# Mutating a minibinder against a nucleotide binding domain protein

The target is a CobQ/CobB/MinD/ParA nucleotide binding domain-containing protein from Gammaproteobacteria.

Target sequence: MKSTLGILNQLLNTTHWTLQGKGGVGKSFLSTILAQYFQSRGYEPACADTDPVNSTFYRMEELDVMLVPITEGGTVLQRLFDPLFESILSTERVSVVDNGASTFLPIAKFISSNFILEAMQEHGKQVYIHSIVTGGQAKDDTVTGLLSMIDIVKKSNTNTKIVVWQNEFWGIPEFNGTPLSEMPWIQENNSIIQGIVPIVDRNSDAFSTDIRLMNEKHMTLKQVKESDEFGFMAKSRINRVFGDIYTELDRVFDIKKAA

Starting binder: MRFEIDRNLDYTDSDITFLQFIDVDTPAERRGLKAAQRLLLRMLLGDGYESGDDDDGPASEEDLTPEEAEYAERFYRRMMRQRRREERR

A model of the two together, with the target as the first chain:
């Protein structure tokens, strides 16, 4: 079956961009999950962090993240962006690009105004934009950001896809009992929405504490498993979270699934 | 003071994008813009969407100061002018 071999190689020449304008909603955690997921599936991800102020992804030393500032004075500069673009084009490796929350709007404007998605497609790259939806105080801002990404992707008329991450960590986003996947405004855009990945709160304050400690120490899953700073039960809980997310990512990207 | 929009229009995600891209300098501008965005978001997404809890912004359009309401109206009219320009293309 052609799709089994194609699935193993389907993420080569893909570039994964985390774009979220609201701070504190798990953007850098998402980027670290993606990089580790690709490693776990046999890829060698090329990782970049464009946020010179909050360089959380760059601080994940085990992921070999390159710091590539693309803004100066709050504006994306073409001369700073071009090296990032060339780096992505120079390799068939899957790439993960973590963008800072303070640069979301400048980057979104730059992408739209300079036909970046079109240029990526012309050079044989598949772009995936990863956007977060959460509950609580950030809900409206994250939903608004997702709608703007949908608009930009639709207007580009490219093969770009959006992966939506439903982050329940800060509260479950409420849609009057309707799952996000069943909302009309999601279903109307199913041609560009690749899938929804839930980050589930497992009804344990220990679970929230475990993930926060892992993030504060800038540890990969491998480092947690090898560390004396986490007890056996904490390691087990963290491993389960990552395993569940990896299963969802396999579904979103059709890994190990044939039609 | 309240800020209101035309409730008979079919708003789009392009309208949301326009509001997202407005640069603002003052807290009154930011609160006014946020009020316009929230109202448009509710109109765009319709039934089933519940606005989030936002302790730092107005709870609704009716909580705006006169200055904030004036900014919200100004930004909405800018959006409507852009929308009309795009429709003429």
């Amino acid at each position: 079956m052609k799709s089994t071999l194609g699935i193993l190689n389907q993420l080569l020449n893909t570039t994964h961009w985390t774009l979220q304008g609201k701070g504190g909603v798990g953007k850098s955690f998402l980027s670290t999950i993606l990089a580790q997921y690709f490693q776990s599936r046999g890829y060698e991800p090329a990782c970049a962090d464009t946020d010179p102020v909050n360089s959380t992804f760059y601080r994940m030393e085990e992921l070999d993240v390159m710091l590539v500032p693309i803004t100066e004075g709050g504006t994306v500069l073409q001369r700073l962006f071009d090296p990032l673009f060339e780096s992505i084009l120079s390799t068939e490796r899957v790439s993960v690009v973590d963008n800072g929350a303070s640069t979301f709007l400048p980057i979104a404007k730059f992408i739209s105004s300079n036909f970046i998605l079109e240029a990526m497609q012309e050079h044989g790259k598949q772009v995936y934009i990863h956007s977060i939806v959460t509950g609580g105080q950030a809900k409206d801002d994250t939903v608004t950001g997702l709608l703007s990404m949908i608009d930009i992707v639709k207007k580009s008329n490219t093969n770009t896809k959006i992966v939506v991450w439903q982050n329940e960590f800060w509260g479950i986003p409420e849609f009057n009992g309707t799952p996000l996947s069943e909302m009309p405004w999601i279903q109307e855009n199913n041609s560009i929405i690749q899938g929804i990945v839930p980050i589930v709160d497992r009804n344990s304050d220990a679970f929230s504490t475990d993930i926060r400690l892992m993030n504060e120490k800038h540890m990969t899953l491998k480092q947690v498993k090898e560390s004396d700073e986490f007890g056996f039960m904490a390691k087990s809980r963290i491993n389960r979270v990552f395993g569940d997310i990896y299963t969802e990512l396999d579904r979103v990207f059709d890994i190990k699934k044939a039609a | 003071m309240r800020f209101e929009i035309d409730r008979n229009l079919d708003y789009t995600d392009s309208d949301i994008t326009f509001l997202q891209f407005i640069d603002v300098d003052t807290p009154a501008e930011r609160r006014g813009l946020k009020a316009a965005q929230r109202l448009l978001l509710r109109m765009l997404l319709g039934d089933g969407y519940e606005s989030g809890d936002d302790d730092d912004g107005p709870a609704s359009e009716e909580d705006l100061t006169p200055e904030e309401a004036e900014y919200a109206e100004r930004f909405y009219r800018r959006m409507m002018r852009q929308r009309r320009r795009e429709e003429r293309r």

Every structure and binding effect described here is computed rather than measured.

## 1. D13E/A36V

Binder D13, in helix 1, rests against target L147 and the like-charged D151 and forms a salt bridge with K154. Binder A36, in helix 2, makes no steady contact. Is D13E/A36V positive, negative or null for predicted affinity?

Result: Positive, and this design becomes the reference. E13 keeps the bridge and reaches target I150, while V36 stays out of contact. The extra methylene may add hydrophobic contact and ease repulsion from D151, though neither mutation is tested alone.

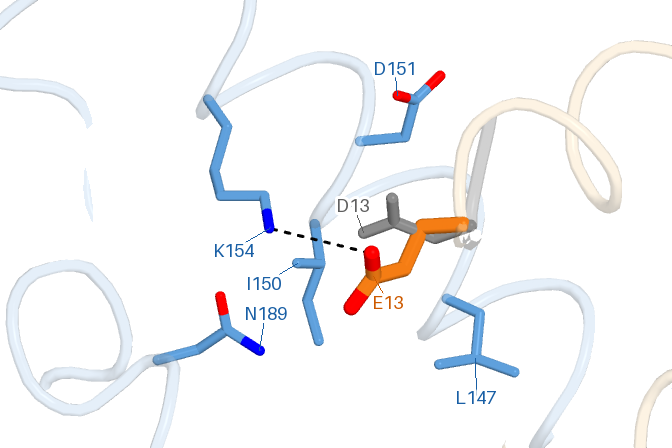
D13E, with the old side chain gray, the new one orange, and target residues including L147, I150, D151 and K154 blue. Only one of the repeated predictions is pictured each time, with dashes for its possible hydrogen bonds; the text counts only contacts that most of the models share.

## 2. Q37Y/L41H

In binder helix 2, Q37 grazes target T144 and L41 leans on target D140. Briefly: Q37Y/L41H and predicted binding?

Result: Impairs it, so the reference stays. Y37 settles against T144, and H41 hydrogen-bonds to it while still touching D140. These gains may not repay the cost of burying a polar histidine or fitting a bulky tyrosine.

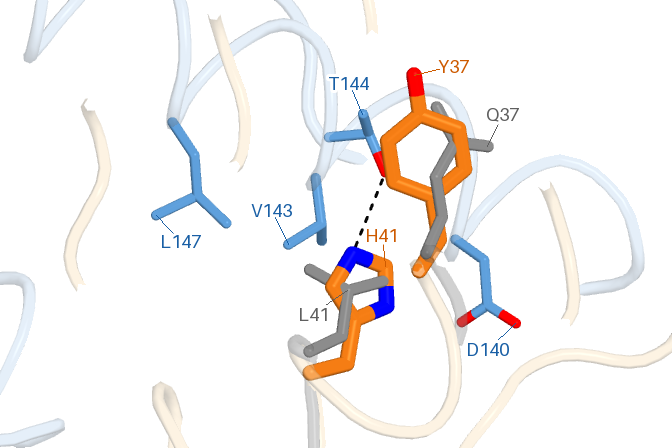
Q37Y/L41H beside target D140, V143, T144 and L147.

## 3. E13V/G48K

Binder E13 touches target L147, I150 and D151 and pairs with K154. Binder loop residue G48 skims target E174, F175, N176 and M183. Does E13V/G48K damage binding?

Result: It does; predicted binding suffers, and both mutations are dropped. V13 loses I150 and the salt bridge, while K48 meets M183. Binder S14 and T17 lose hydrogen bonds to D151, although T17 gains one to target S148. Valine may be too short here.

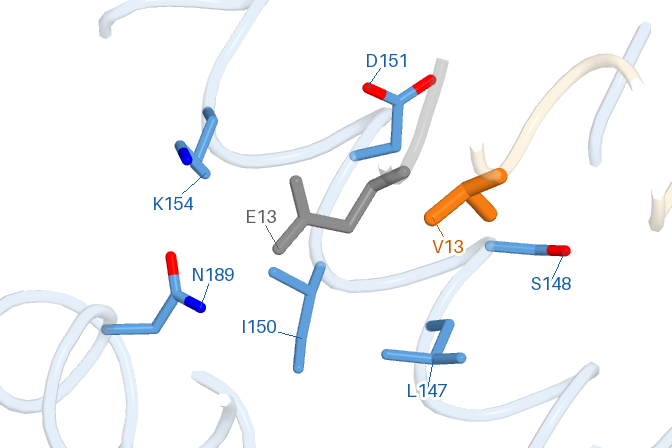
E13V near target L147, I150, D151 and K154.

## 4. K34N

Binder K34, in helix 2, forms a salt bridge with target D141, close to the like-charged target K22. How would you rate K34N for affinity: positive, negative or null?

Result: Strongly negative in the prediction, so K34 stays. The mutant cannot be placed reliably on the target, leaving its contacts unknown. A short, neutral asparagine cannot make the salt bridge, which suggests that this charge pair anchors the binder.

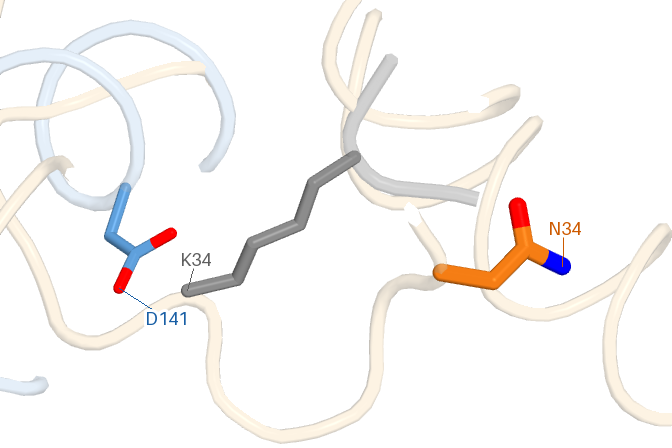
K34N, laid onto the reference pose, beside target D141.

## 5. E13D/D56P

Binder E13 spans target L147, I150, D151 and K154, and binder loop residue D56 pairs with target K22. In brief, what does E13D/D56P do to modelled binding?

Result: Impairs it, and the reference stands. D13 keeps the K154 bridge but loses I150 and again brings its charge near D151. P56 gives up the K22 bridge. Either change could account for the decline.

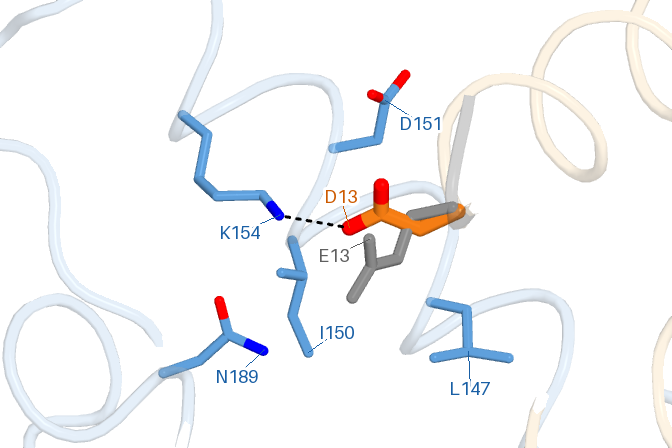
E13D near target L147, I150, D151 and K154.

## 6. F21A/S51N

Binder F21, in helix 1, lies against target A108 and K109, with a backbone hydrogen bond to the latter. Binder loop residue S51 brushes target D140. Does F21A/S51N harm binding?

Result: It does; predicted binding suffers badly, and neither mutation is kept. A21 has no lasting contact, and binder D23 loses its salt bridge to K109. N51 gains a hydrogen bond to D140, but losing the large aromatic surface probably outweighs it.

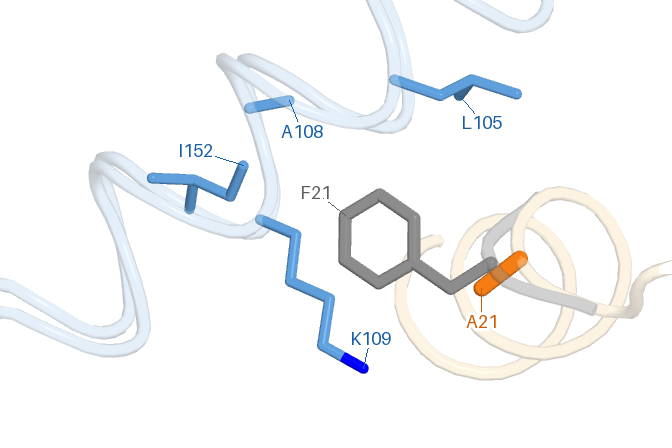
F21A facing target L105, A108, K109 and I152.

## 7. L44W/G52Y

Binder L44, in helix 2, touches target L147, and the backbone of binder loop residue G52 hydrogen-bonds to target D140. Is L44W/G52Y positive, negative or null for computed affinity?

Result: Strongly negative, so the reference holds. W44 reaches target W185 as well as L147, but binder L45 loses its contact with L147. Y52 trades the D140 bond for contact with target G136 and Q137. Either large ring may disturb a fit that smaller residues allow.

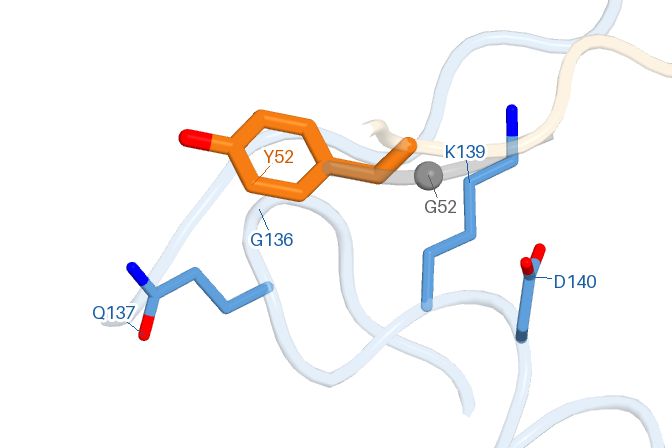
G52Y among target G136, Q137, K139 and D140.

## 8. E13M/D56E

Binder E13 contacts target L147, I150 and D151 and bridges to K154, while binder D56 bridges to target K22. Briefly: E13M/D56E and predicted binding?

Result: No appreciable effect, and the reference is retained. M13 keeps the packing without the salt bridge. E56 still pairs with K22 but approaches the like-charged target D141. Reach may matter more than charge at position 13.

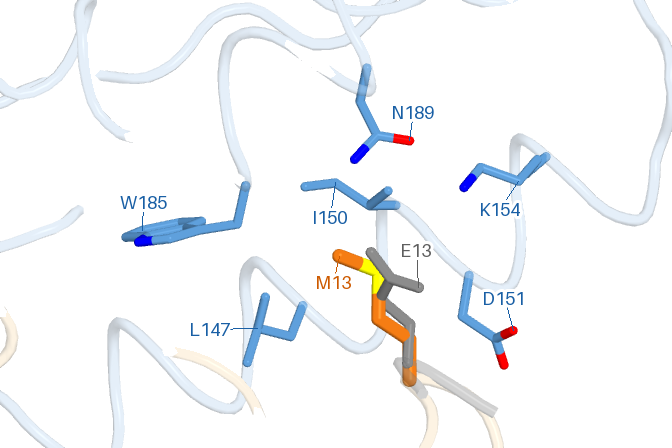
E13M near target L147, I150, D151 and K154.

## 9. F21G/E50D

Binder F21 sits against target A108 and K109, and binder loop residue E50 bonds through its backbone to target K139. Does F21G/E50D damage binding?

Result: It does; modelled binding suffers, and the pair is discarded. D50 preserves the backbone bond, whereas G21 only grazes K109 and binder D23 loses its bridge there. The missing ring is again the likelier cause.

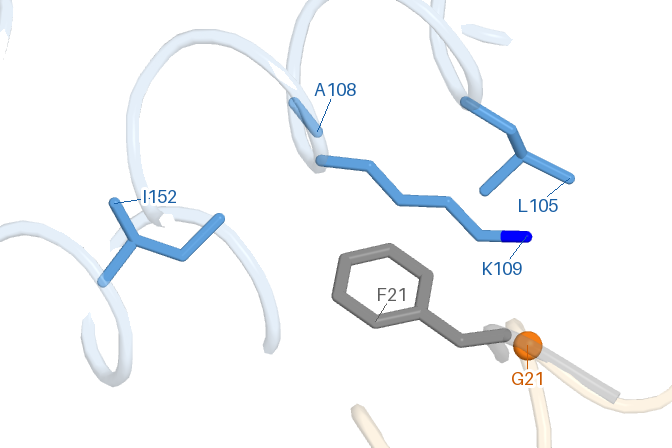
F21G facing target L105, A108, K109 and I152.

## 10. E13F/D47E

Binder E13 lies across target L147, I150 and D151 and pairs with K154. Binder loop residue D47 has no regular partner on the target. Would you rate E13F/D47E positive, negative or null for predicted affinity?

Result: Positive, and this is the new reference. F13 covers L147, I150 and D151 without the salt bridge, and E47 makes no steady contact. Elsewhere, binder Q37 gains a hydrogen bond to the target D140 backbone, while binder D23 and L44 lose contacts. An aromatic ring plausibly suits the hydrophobic L147 and I150, though its effect is not isolated.

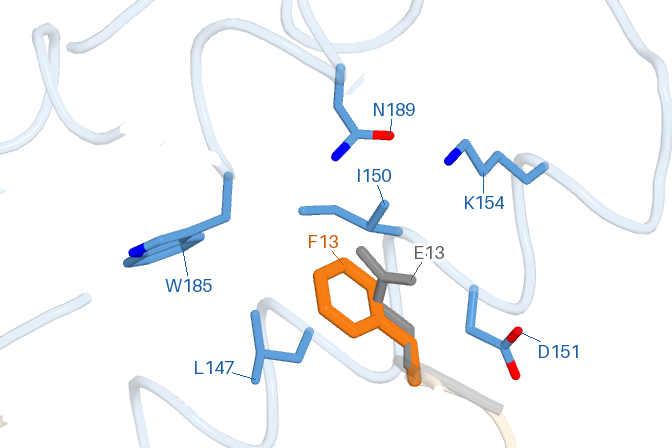
E13F near target L147, I150, D151 and W185.

## 11. D55E/E62D

Binder loop residues D55 and E62 have no steady target contact in the reference. In short, what does D55E/E62D do to expected binding?

Result: Essentially nothing, so neither is adopted. E55 touches and hydrogen-bonds to target Q137, while D62 remains unengaged. The new bond may merely replace one with water.

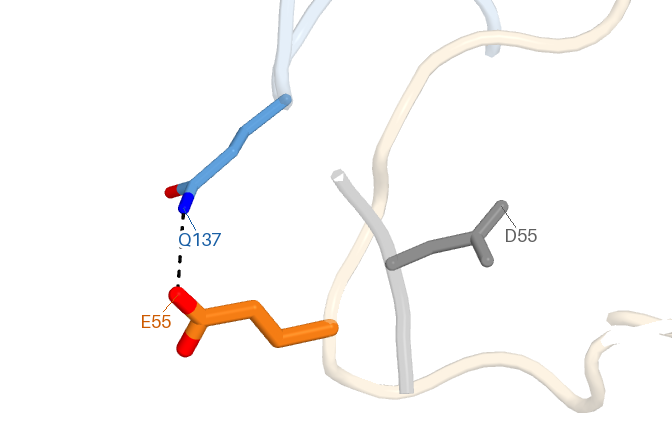
D55E beside target Q137.

## 12. D55E/R77E

Like D55, binder R77 in helix 3 has no lasting contact with the target. Does D55E/R77E harm binding?

Result: It doesn't; predicted binding is stable, and the reference is unchanged. Here E55 only brushes target Q137, and E77 finds no partner. The Q137 contact appears to be loose and worth little.

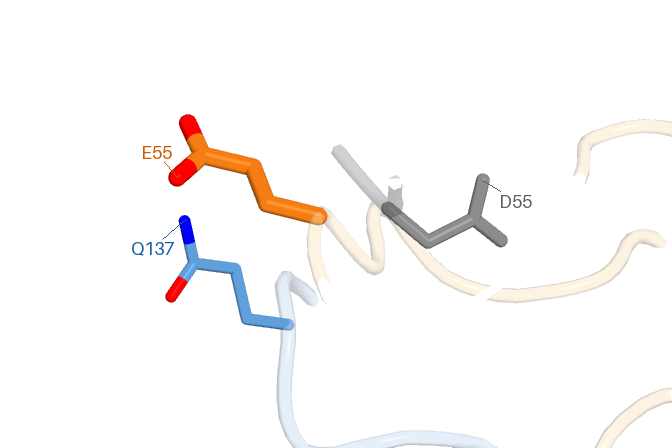
D55E with target Q137.

## 13. F13E/Q20D

Binder F13 covers target L147, I150 and D151. Binder Q20, also in helix 1, touches target L105 and T144 and hydrogen-bonds to S148. Is F13E/Q20D positive, negative or null for modelled affinity?

Result: Strongly negative, and both are rejected. E13 restores the bridge to target K154. D20 keeps T144 and S148 but loses L105. Since an earlier reference carries E13, burying a shorter, charged residue at position 20 probably contributes, alongside loss of the ring.

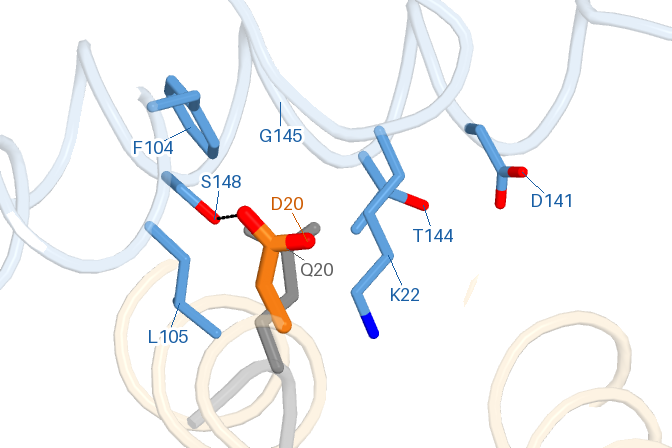
Q20D near target L105, D141, T144 and S148.

## 14. F21Q/S51G

Binder F21 now contacts target L105, A108 and K109, while binder S51 skims target D140. Briefly: F21Q/S51G and predicted binding?

Result: Impairs it severely, so the reference stays. Q21 retains only K109, G51 grazes target K139 and D140, and binder Q37 loses hydrogen bonds to target D140, D141 and T144. A polar amide seems a poor substitute for the ring, and glycine may also loosen the loop.

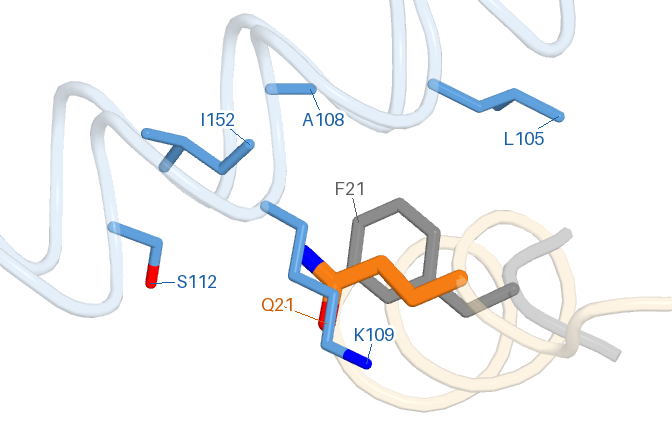
F21Q facing target L105, A108, K109 and S112.

## 15. G57A

Binder G57 lies in the loop, without steady target contact. Does G57A damage binding?

Result: It doesn't; predicted binding improves, and the mutation is kept. A57 makes no steady contact either. Binder E50 gains contact with target N176, and binder D54 nears the like-charged target D141. These contacts do not clearly explain the gain; alanine may restrict a flexible loop.

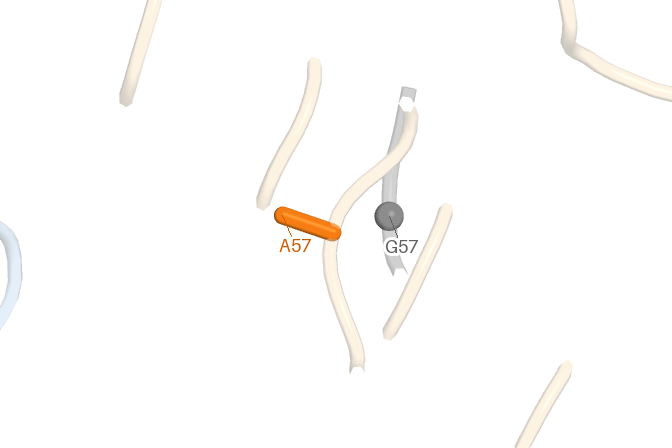
G57A, with no target residue close enough to be drawn.

## What this target wants

The best design carries D13F/A36V/D47E/G57A and is predicted to bind far better than the start, with a confidently modelled interface.

Final binder: MRFEIDRNLDYTFSDITFLQFIDVDTPAERRGLKAVQRLLLRMLLGEGYESGDDDDAPASEEDLTPEEAEYAERFYRRMMRQRRREERR

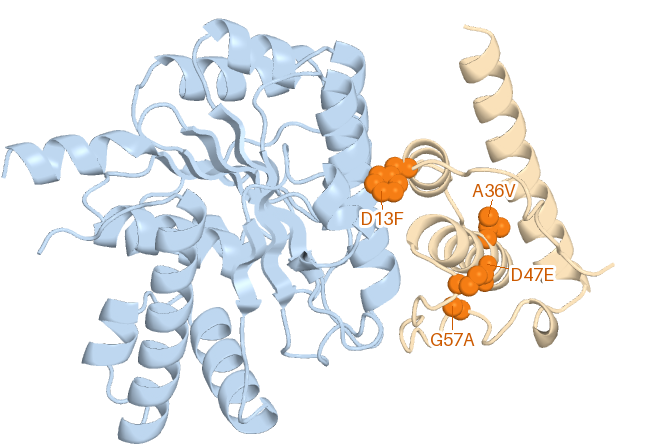
The final complex, with the target pale blue, the binder pale orange and side chains that differ from the start as orange spheres.

In binder helix 1, the predictions favor two aromatic side chains: F13 against target L147 and I150, and F21 against target L105, A108 and K109. Between them, the long, neutral Q20 reaches target L105 and S148, while binder S14 and T17 hydrogen-bond to target D151.

In helix 2, they favor a positive K34 opposite target D141. Binder Q37, R38 and L41 gather around target D140, and the following loop offers backbone hydrogen bonds from E50 and G52. Alanine is preferred to glycine at binder position 57.

The predictions argue against replacing K34 with asparagine. On the evidence of paired mutations, they also disfavor short residues at binder position 13, aspartate at 20, small or polar residues at 21, and the added rings of Q37Y/L41H and L44W/G52Y. An extra loop contact with target Q137 brings no evident gain.